# Side-chain changes in a minibinder against phage tail assembly chaperone G

The starting design was a 63-residue helical minibinder that laid its first helix across a largely helical surface of phage tail assembly chaperone G from Bacillales. All structures were predicted, and every judgement of binding was computed from them rather than measured.

Target sequence: MANLKRNMIELVKDVKEGEIVTEKYLTPVFVPLKVVYEAVDLMGELNQLGKATEEGQEIDEKEIIYKMLEFTVKLYKGAFTKEQLEDGLHGPDAITTLQDQIIFIAQGKQTNATKEYLAKKN

Starting design: NRRRLSREEIREIYRELFRVTLIEFYFGYQYSQSGGDEELRRELLEKMERARRRRRELLAQLQ

Co-folded model of the target and the binder:
Amino acid sequence: MANLKRNMIELVKDVKEGEIVTEKYLTPVFVPLKVVYEAVDLMGELNQLGKATEEGQEIDEKEIIYKMLEFTVKLYKGAFTKEQLEDGLHGPDAITTLQDQIIFIAQGKQTNATKEYLAKKN
Amino acid sequence: NRRRLSREEIREIYRELFRVTLIEFYFGYQYSQSGGDEELRRELLEKMERARRRRRELLAQLQ
Repeated sequence: MANLKRNMIELVKDVKEGEIVTEKYLTPVFVPLKVVYEAVDLMGELNQLGKATEEGQEIDEKEIIYKMLEFTVKLYKGAFTKEQLEDGLHGPDAITTLQDQIIFIAQGKQTNATKEYLAKKN
Repeated sequence: NRRRLSREEIREIYRELFRVTLIEFYFGYQYSQSGGDEELRRELLEKMERARRRRRELLAQLQ
């Protein structure tokens, strides 16, 4: 079995007086081929939507966002629910965070946040 | 003291964030598929940077 890189996602779990409580998750060591194909298909869809957006067309934002949420829950093997993911993503960064998960699976690109997290564990 | 944004203004900023992020993805994907064409790669990088700049401007409005 090839030595697979892992990616990280950080979700807010609670906001207490003066403190944000988060939890960090790593992608599993084993990622089924089915999940890889779903990532590749989703990248193709994102690419087509990006083209349409650049050309000035209107797109259904909610549909692609929900597909990215569902993919991410599946990627992390249900370590969190779709609702927990929606509630735990920081709004200004949410789309980029979701795209980063898809890019990681389809193209192997780790986020800088993942690299920092893994460096601290060592 | 920055003015508070209305709900409609916030929704529009997030909509624009989504759109520029998709545009950057599109050009980035083309860049990853391009090979040997320096003029095309330069053009794609410029378009990606334009989208990144717009995203930074939008994020600043939320701060």

On the binder's first helix, Phe18 lay against target Ile59, Glu61, Ile64, Ile65 and Ile95, Leu22 against target Leu49, and Phe25 against target Met43, Leu46, Asn47, Gln99 and Ile103. From the second helix, Leu59 and Leu62 reached target Pro92. Each variant was made from and compared with the best binder so far, called the reference. Changed positions up to 33 lay in the first helix, and the rest in the second.

## Variant 1

Tyrosine 14, which rested on target Gly91 and Pro92, was changed to phenylalanine, and arginine 55, which grazed target Thr96, to glutamate. The pair was expected to reduce affinity. Phe14 kept both contacts, whereas Glu55 had no stable partner. The charge reversal may have been unfavorable near target Asp93.

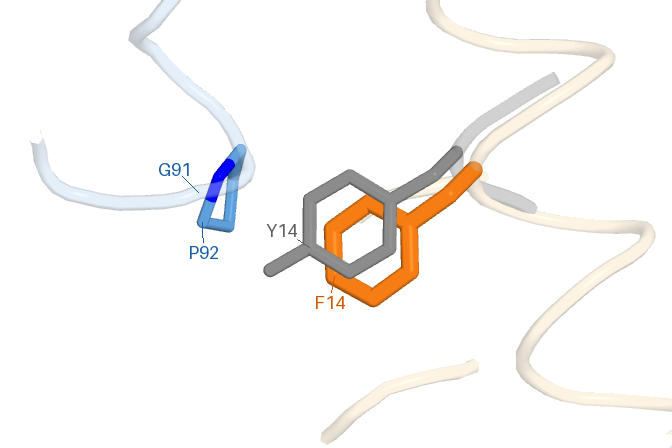
Tyrosine 14 to phenylalanine beside target Gly91 and Pro92, with the old side chain gray, the new one orange and target residues blue. The close-ups each come from a single predicted structure, whose polar contacts are dashed; the description keeps to bonds found in a majority of the models.

## Variant 2

The changes were isoleucine 10 to threonine, threonine 21 to serine, isoleucine 23 to arginine and arginine 56 to glutamate. Thr21 had touched target Ile95, and Ile23 target Thr53 and Glu54. Reduced affinity was expected. Arg23 added a salt bridge to target Glu54, but Ser21 only skimmed the surface, and positions 10 and 56 remained unengaged. Losing threonine's methyl group possibly outweighed the new ion pair.

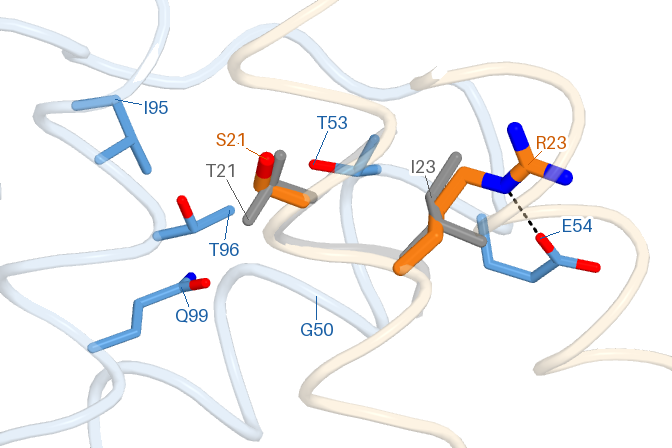
Isoleucine 23 to arginine and threonine 21 to serine, with target Thr53, Glu54 and Ile95.

## Variant 3

Threonine 21, on target Ile95, was changed to aspartate, and tyrosine 26, on target Asn47, Gly50 and Lys51, to serine. This variant was expected to enhance affinity and became the reference.

Asp21 touched target Ile95 and Thr96 and formed a backbone hydrogen bond with target Gln99. Ser26 hydrogen-bonded to the side chain and backbone of target Asn47. Elsewhere, binder Gln30 reached target Lys51, and binder Arg55 gained a hydrogen bond to the target Pro92 backbone and a salt bridge to target Asp93, although binder Arg15 lost its pairing with target Glu58. The smaller serine may have let the helix settle into better polar contacts, but neither change was tested alone.

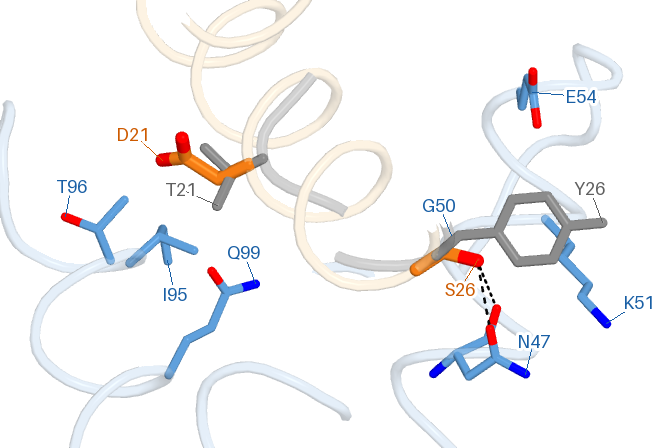
Tyrosine 26 to serine and threonine 21 to aspartate, with target Asn47, Gly50, Ile95, Thr96 and Gln99.

## Variant 4

This variant combined leucine 17 to valine, phenylalanine 25 to histidine, glutamine 30 to aspartate and arginine 55 to leucine. On the target, the old residues had respectively brushed Pro92, covered the Met43 and Leu46 patch, touched Lys51, and bonded to Pro92 and Asp93. Affinity was expected to fall sharply. No reliable binding arrangement emerged, so new contacts could not be assigned. A polar ring on a largely nonpolar patch and the removal of arginine's bonds were both plausible causes.

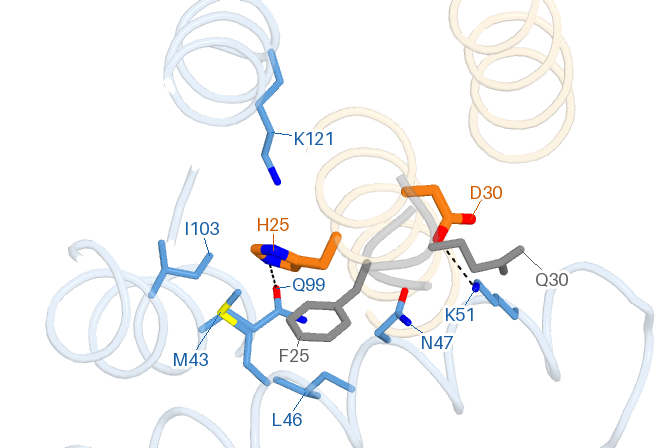
Phenylalanine 25 to histidine and glutamine 30 to aspartate, with target Met43, Leu46, Lys51 and Ile103.

## Variant 5

Phenylalanine 18 was changed to tyrosine, aspartate 21 to asparagine, leucine 22 to glutamine and leucine 62 to phenylalanine. Their target partners had included the isoleucine cluster, Gln99, Leu49 and Pro92, respectively. The set was expected to reduce affinity greatly. Tyr18 lost target Ile59 and Ile95, Asn21 kept only target Ile95, and Gln22 made just glancing contacts, while Phe62 stayed on target Pro92. Added polarity at positions 18 and 22 probably disturbed hydrophobic packing.

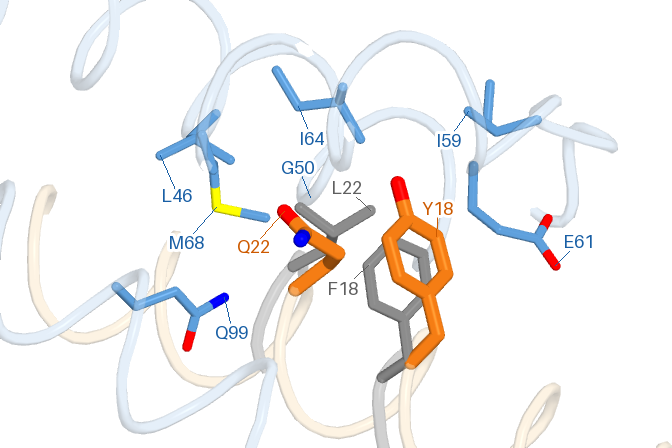
Phenylalanine 18 to tyrosine and leucine 22 to glutamine, with target Leu46, Ile59, Glu61 and Ile64.

## Variant 6

The changes were leucine 17 to alanine, phenylalanine 18 to methionine, aspartate 21 to valine and isoleucine 23 to leucine. These positions had faced the target's Pro92, isoleucine cluster, Gln99 and Thr53, respectively. A large reduction in affinity was expected. Met18 lost target Ile59 and Ile64, Val21 lost target Thr96 and Gln99, and binder Arg55 lost its bonds; Leu23 preserved the earlier contacts. Hydrophobicity alone apparently could not replace the ring's shape and the polar interactions.

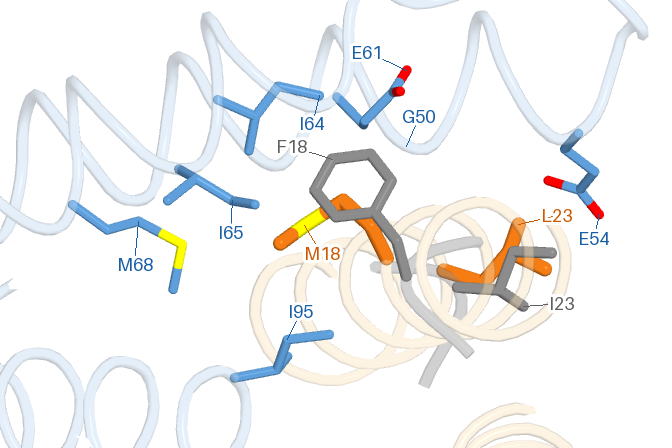
Phenylalanine 18 to methionine and isoleucine 23 to leucine, with target Glu54, Glu61, Ile64, Ile65 and Ile95.

## Variant 7

Phenylalanine 25, against target Met43, Leu46, Gln99 and Ile103, was changed to methionine, and arginine 55, bonded to target Pro92 and Asp93, to asparagine. Together they were expected to reduce affinity substantially. Met25 retained only target Met43 and Leu46, and Asn55 made no lasting contact. Both changes likely loosened the hold on the target helix bearing Asp93 and Gln99, despite a new hydrogen bond from binder Asp21 to target Thr96.

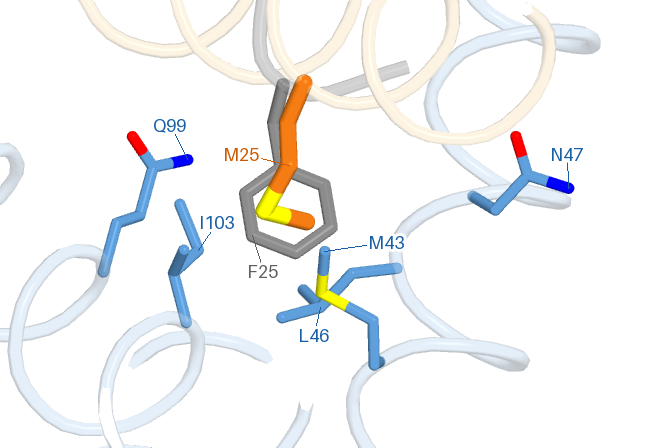
Phenylalanine 25 to methionine, with target Met43, Leu46, Gln99 and Ile103.

## Variant 8

Leucine 22, on target Leu49, was changed to arginine, and phenylalanine 25, on the patch around target Leu46, to threonine. Expected affinity dropped steeply. The binder could not be placed with confidence, perhaps because a charge and a small polar residue had replaced neighboring hydrophobic anchors.

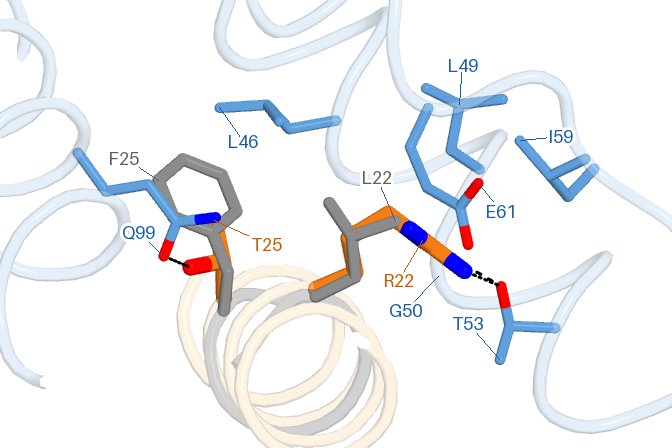
Leucine 22 to arginine and phenylalanine 25 to threonine, with target Leu46, Leu49 and Gln99.

## Variant 9

Isoleucine 23, against target Thr53 and Glu54, was changed to threonine, and tyrosine 29, against target Met43 and Asn47, to glutamine. These changes were expected to reduce affinity. Thr23 kept the same partners. Gln29 lost target Asn47 and hydrogen-bonded to target Gln107, which lost its bond to binder Ser32. Exchanging one hydrogen bond for another probably did not repay the smaller nonpolar surface.

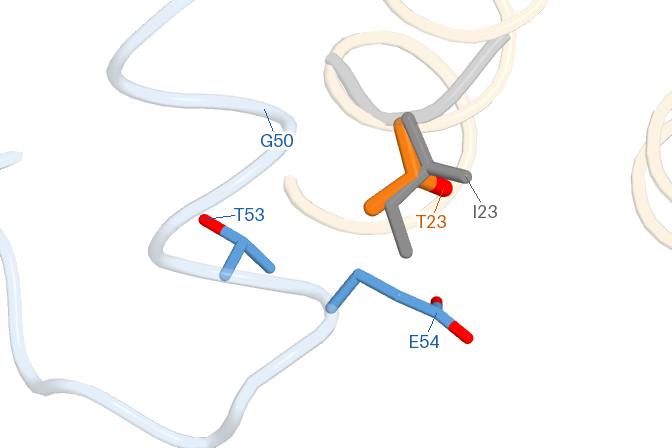
Isoleucine 23 to threonine, with target Gly50, Thr53 and Glu54.

## Variant 10

This variant combined leucine 22 to methionine, serine 32 to aspartate, glutamine 33 to histidine and leucine 59 to valine. Leu22 had touched target Leu49, Ser32 target Gln107 and Leu59 target Pro92; Gln33 had no regular partner. Enhanced affinity was expected, and all four changes entered the reference.

Met22 spanned target Leu46 and Leu49, while Asp32 kept the hydrogen bond to target Gln107 and added a salt bridge to target Lys109. His33 stayed unengaged, Val59 only brushed target Pro92, and binder Tyr29 gained target Gly44. Methionine's reach and the new ion pair were plausible contributors, though their effects were not separated.

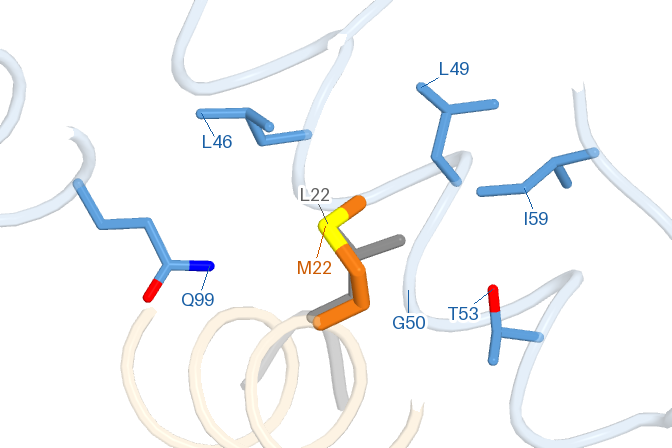
Leucine 22 to methionine, with target Leu46, Leu49, Gly50 and Thr53.

## Variant 11

Leucine 17, now resting on target Pro92, was changed to isoleucine, and glutamate 39, outside the interface, to alanine. Expected affinity was essentially unchanged, and the reference was kept. Ile17 only grazed target Pro92 and Ala39 remained unengaged, suggesting that the weakened contact mattered little.

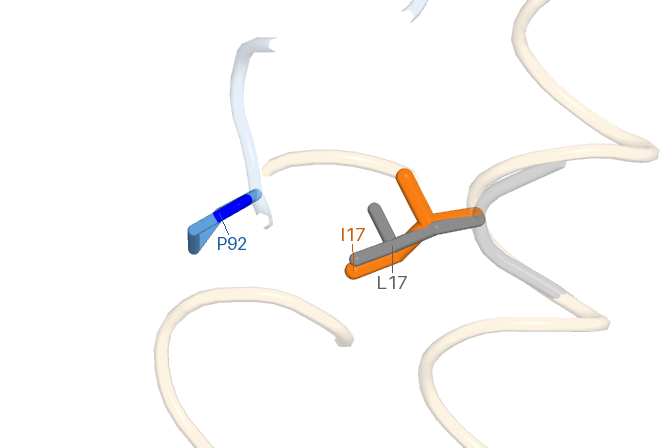
Leucine 17 to isoleucine beside target Pro92.

## Variant 12

Tyrosine 14, on target Gly91 and Pro92, was changed to isoleucine, and phenylalanine 25, between target Met43, Leu46, Gln99 and Ile103, to tyrosine. The pair was expected to reduce affinity greatly. Ile14 lost target Gly91, whereas Tyr25 kept its partners, added target Asn47 and hydrogen-bonded to the target Met43 backbone. These contacts did not explain the size of the loss; burying a hydroxyl may have been costly.

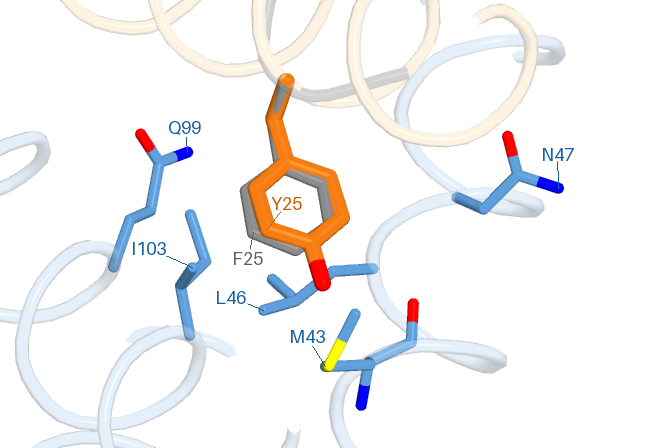
Phenylalanine 25 to tyrosine, with target Met43, Leu46, Asn47, Gln99 and Ile103.

## Variant 13

The changes were phenylalanine 18 to asparagine, aspartate 21 to histidine, serine 26 to aspartate and histidine 33 to asparagine. The first three had engaged the target's isoleucine cluster, Gln99 and Asn47, respectively. Much lower affinity was expected, and the model yielded no dependable placement. Removing a hydrophobic anchor while altering two hydrogen-bonding residues was a likely cause.

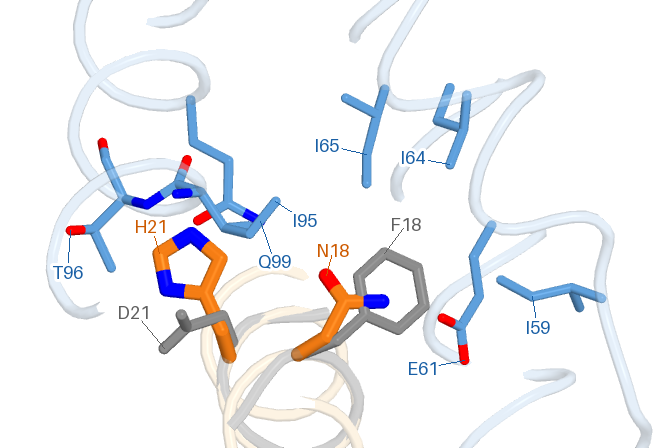
Phenylalanine 18 to asparagine and aspartate 21 to histidine, overlaid on the reference pose with target Ile64, Ile65, Ile95 and Gln99.

## Variant 14

Tyrosine 14, on target Gly91 and Pro92, was changed to arginine, and leucine 62, also on target Pro92, to alanine. Affinity was expected to remain similar, so the reference stood. Neither new residue held a stable contact, which suggested that this peripheral packing was dispensable.

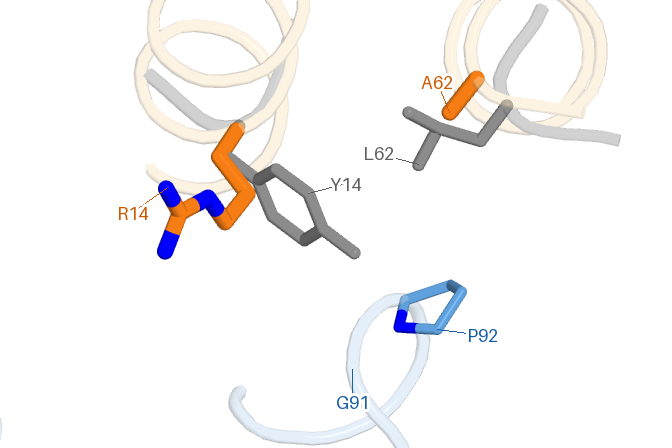
Tyrosine 14 to arginine and leucine 62 to alanine, with target Gly91 and Pro92.

## Variant 15

Phenylalanine 18 and aspartate 21 were both changed to glutamate, phenylalanine 25 to leucine and valine 59 to alanine. The rings had covered the target's two hydrophobic patches, Asp21 had bonded to target Gln99, and Val59 had skimmed target Pro92. The combination was expected to reduce affinity severely. The binder's position became uncertain, plausibly because a carboxylate would face the isoleucines and neither ring remained.

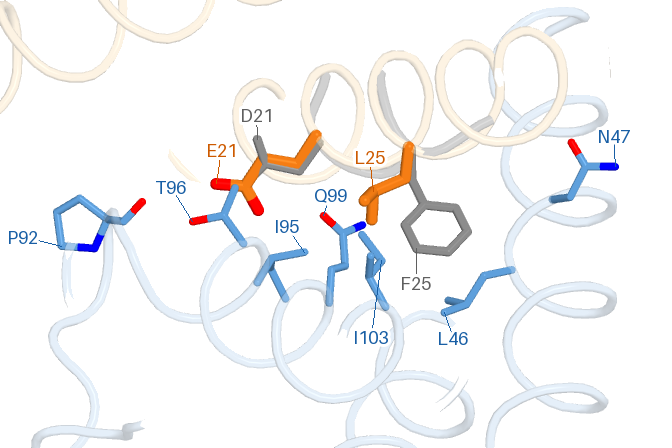
Phenylalanine 25 to leucine and aspartate 21 to glutamate, overlaid on the reference pose with target Leu46, Ile95, Gln99 and Ile103.

## Variant 16

Arginine 15, lightly touching target Glu61, was changed to lysine, and methionine 22, on target Leu46 and Leu49, to glycine. A reduction in affinity was expected. Lys15 behaved like arginine, but Gly22 lost both target leucines. Glycine probably left a gap and may also have destabilized the helix.

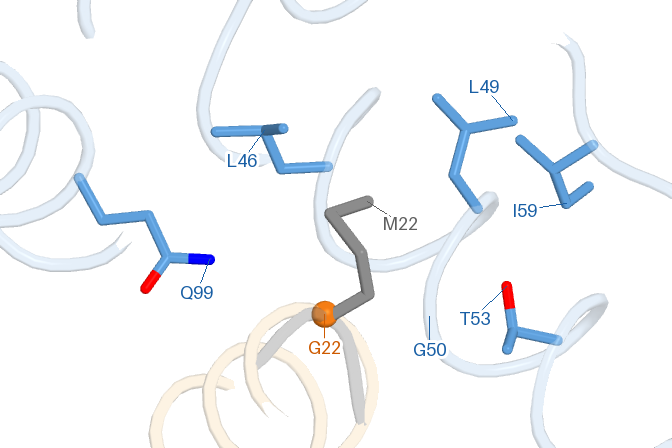
Methionine 22 to glycine, with target Leu46, Leu49, Gly50 and Gln99.

## Variant 17

This variant combined leucine 17 to glutamate, phenylalanine 18 to tyrosine, valine 59 to isoleucine and leucine 62 to lysine. Phe18 had occupied the target's isoleucine cluster, and the others had bordered target Pro92. Affinity was expected to be far lower. No trustworthy arrangement was found; a hydroxyl among the isoleucines and charges around the proline may both have interfered.

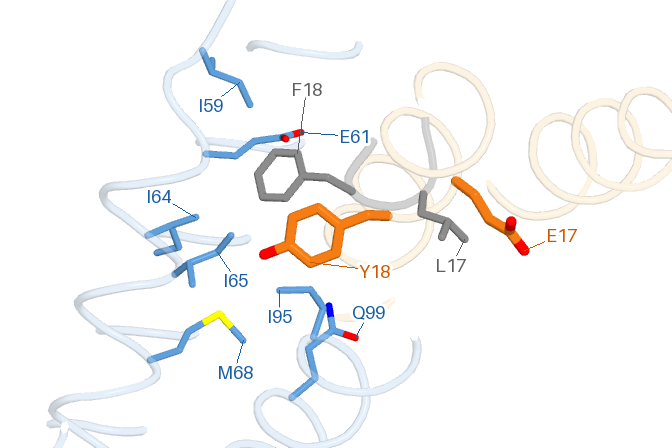
Phenylalanine 18 to tyrosine and leucine 17 to glutamate, with target Ile59, Ile64, Ile65 and Ile95.

## The final design and the target's preferences

Variant 10 was the best design and was expected to enhance affinity greatly over the start. It carried Asp21 and Ser26 from variant 3, together with Met22, Asp32, His33 and Val59, and its interface was predicted with confidence.

Final design: NRRRLSREEIREIYRELFRVDMIEFSFGYQYDHSGGDEELRRELLEKMERARRRRRELVAQLQ

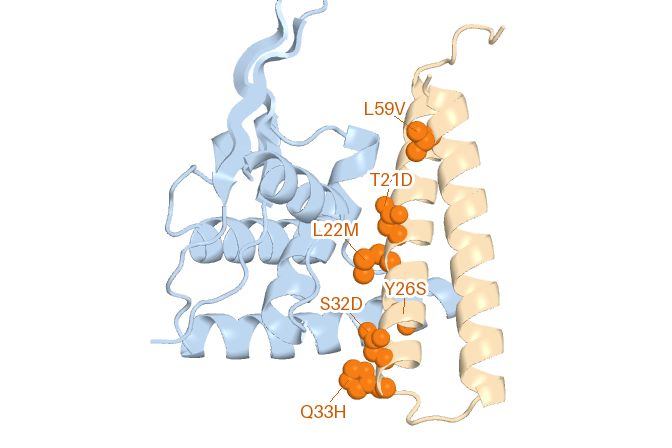
The final complex, with the target pale blue, the binder pale orange and side chains differing from the start as orange spheres.

The predictions favored a hydrophobic stripe along the binder's first helix: phenylalanine at 18 against the target's isoleucine cluster, methionine or leucine at 22 against target Leu49, and phenylalanine at 25 against target Met43, Leu46 and Ile103. Binder Ile23 and Tyr29 appeared to supply useful flanking surface.

Around this stripe, they favored matched polar side chains: aspartate at 21 near target Thr96 and Gln99, a small serine at 26 for target Asn47, aspartate at 32 for target Gln107 and Lys109, and arginine at 55 for target Pro92 and Asp93. Binder positions 14, 17 and 62 tolerated some substitution.

The predictions disfavored every variant that replaced Phe18 or Phe25, even with tyrosine, as well as those with glutamine, arginine or glycine at 22 or without Arg55. Because changes always came in groups, these preferences for individual positions remained inferences.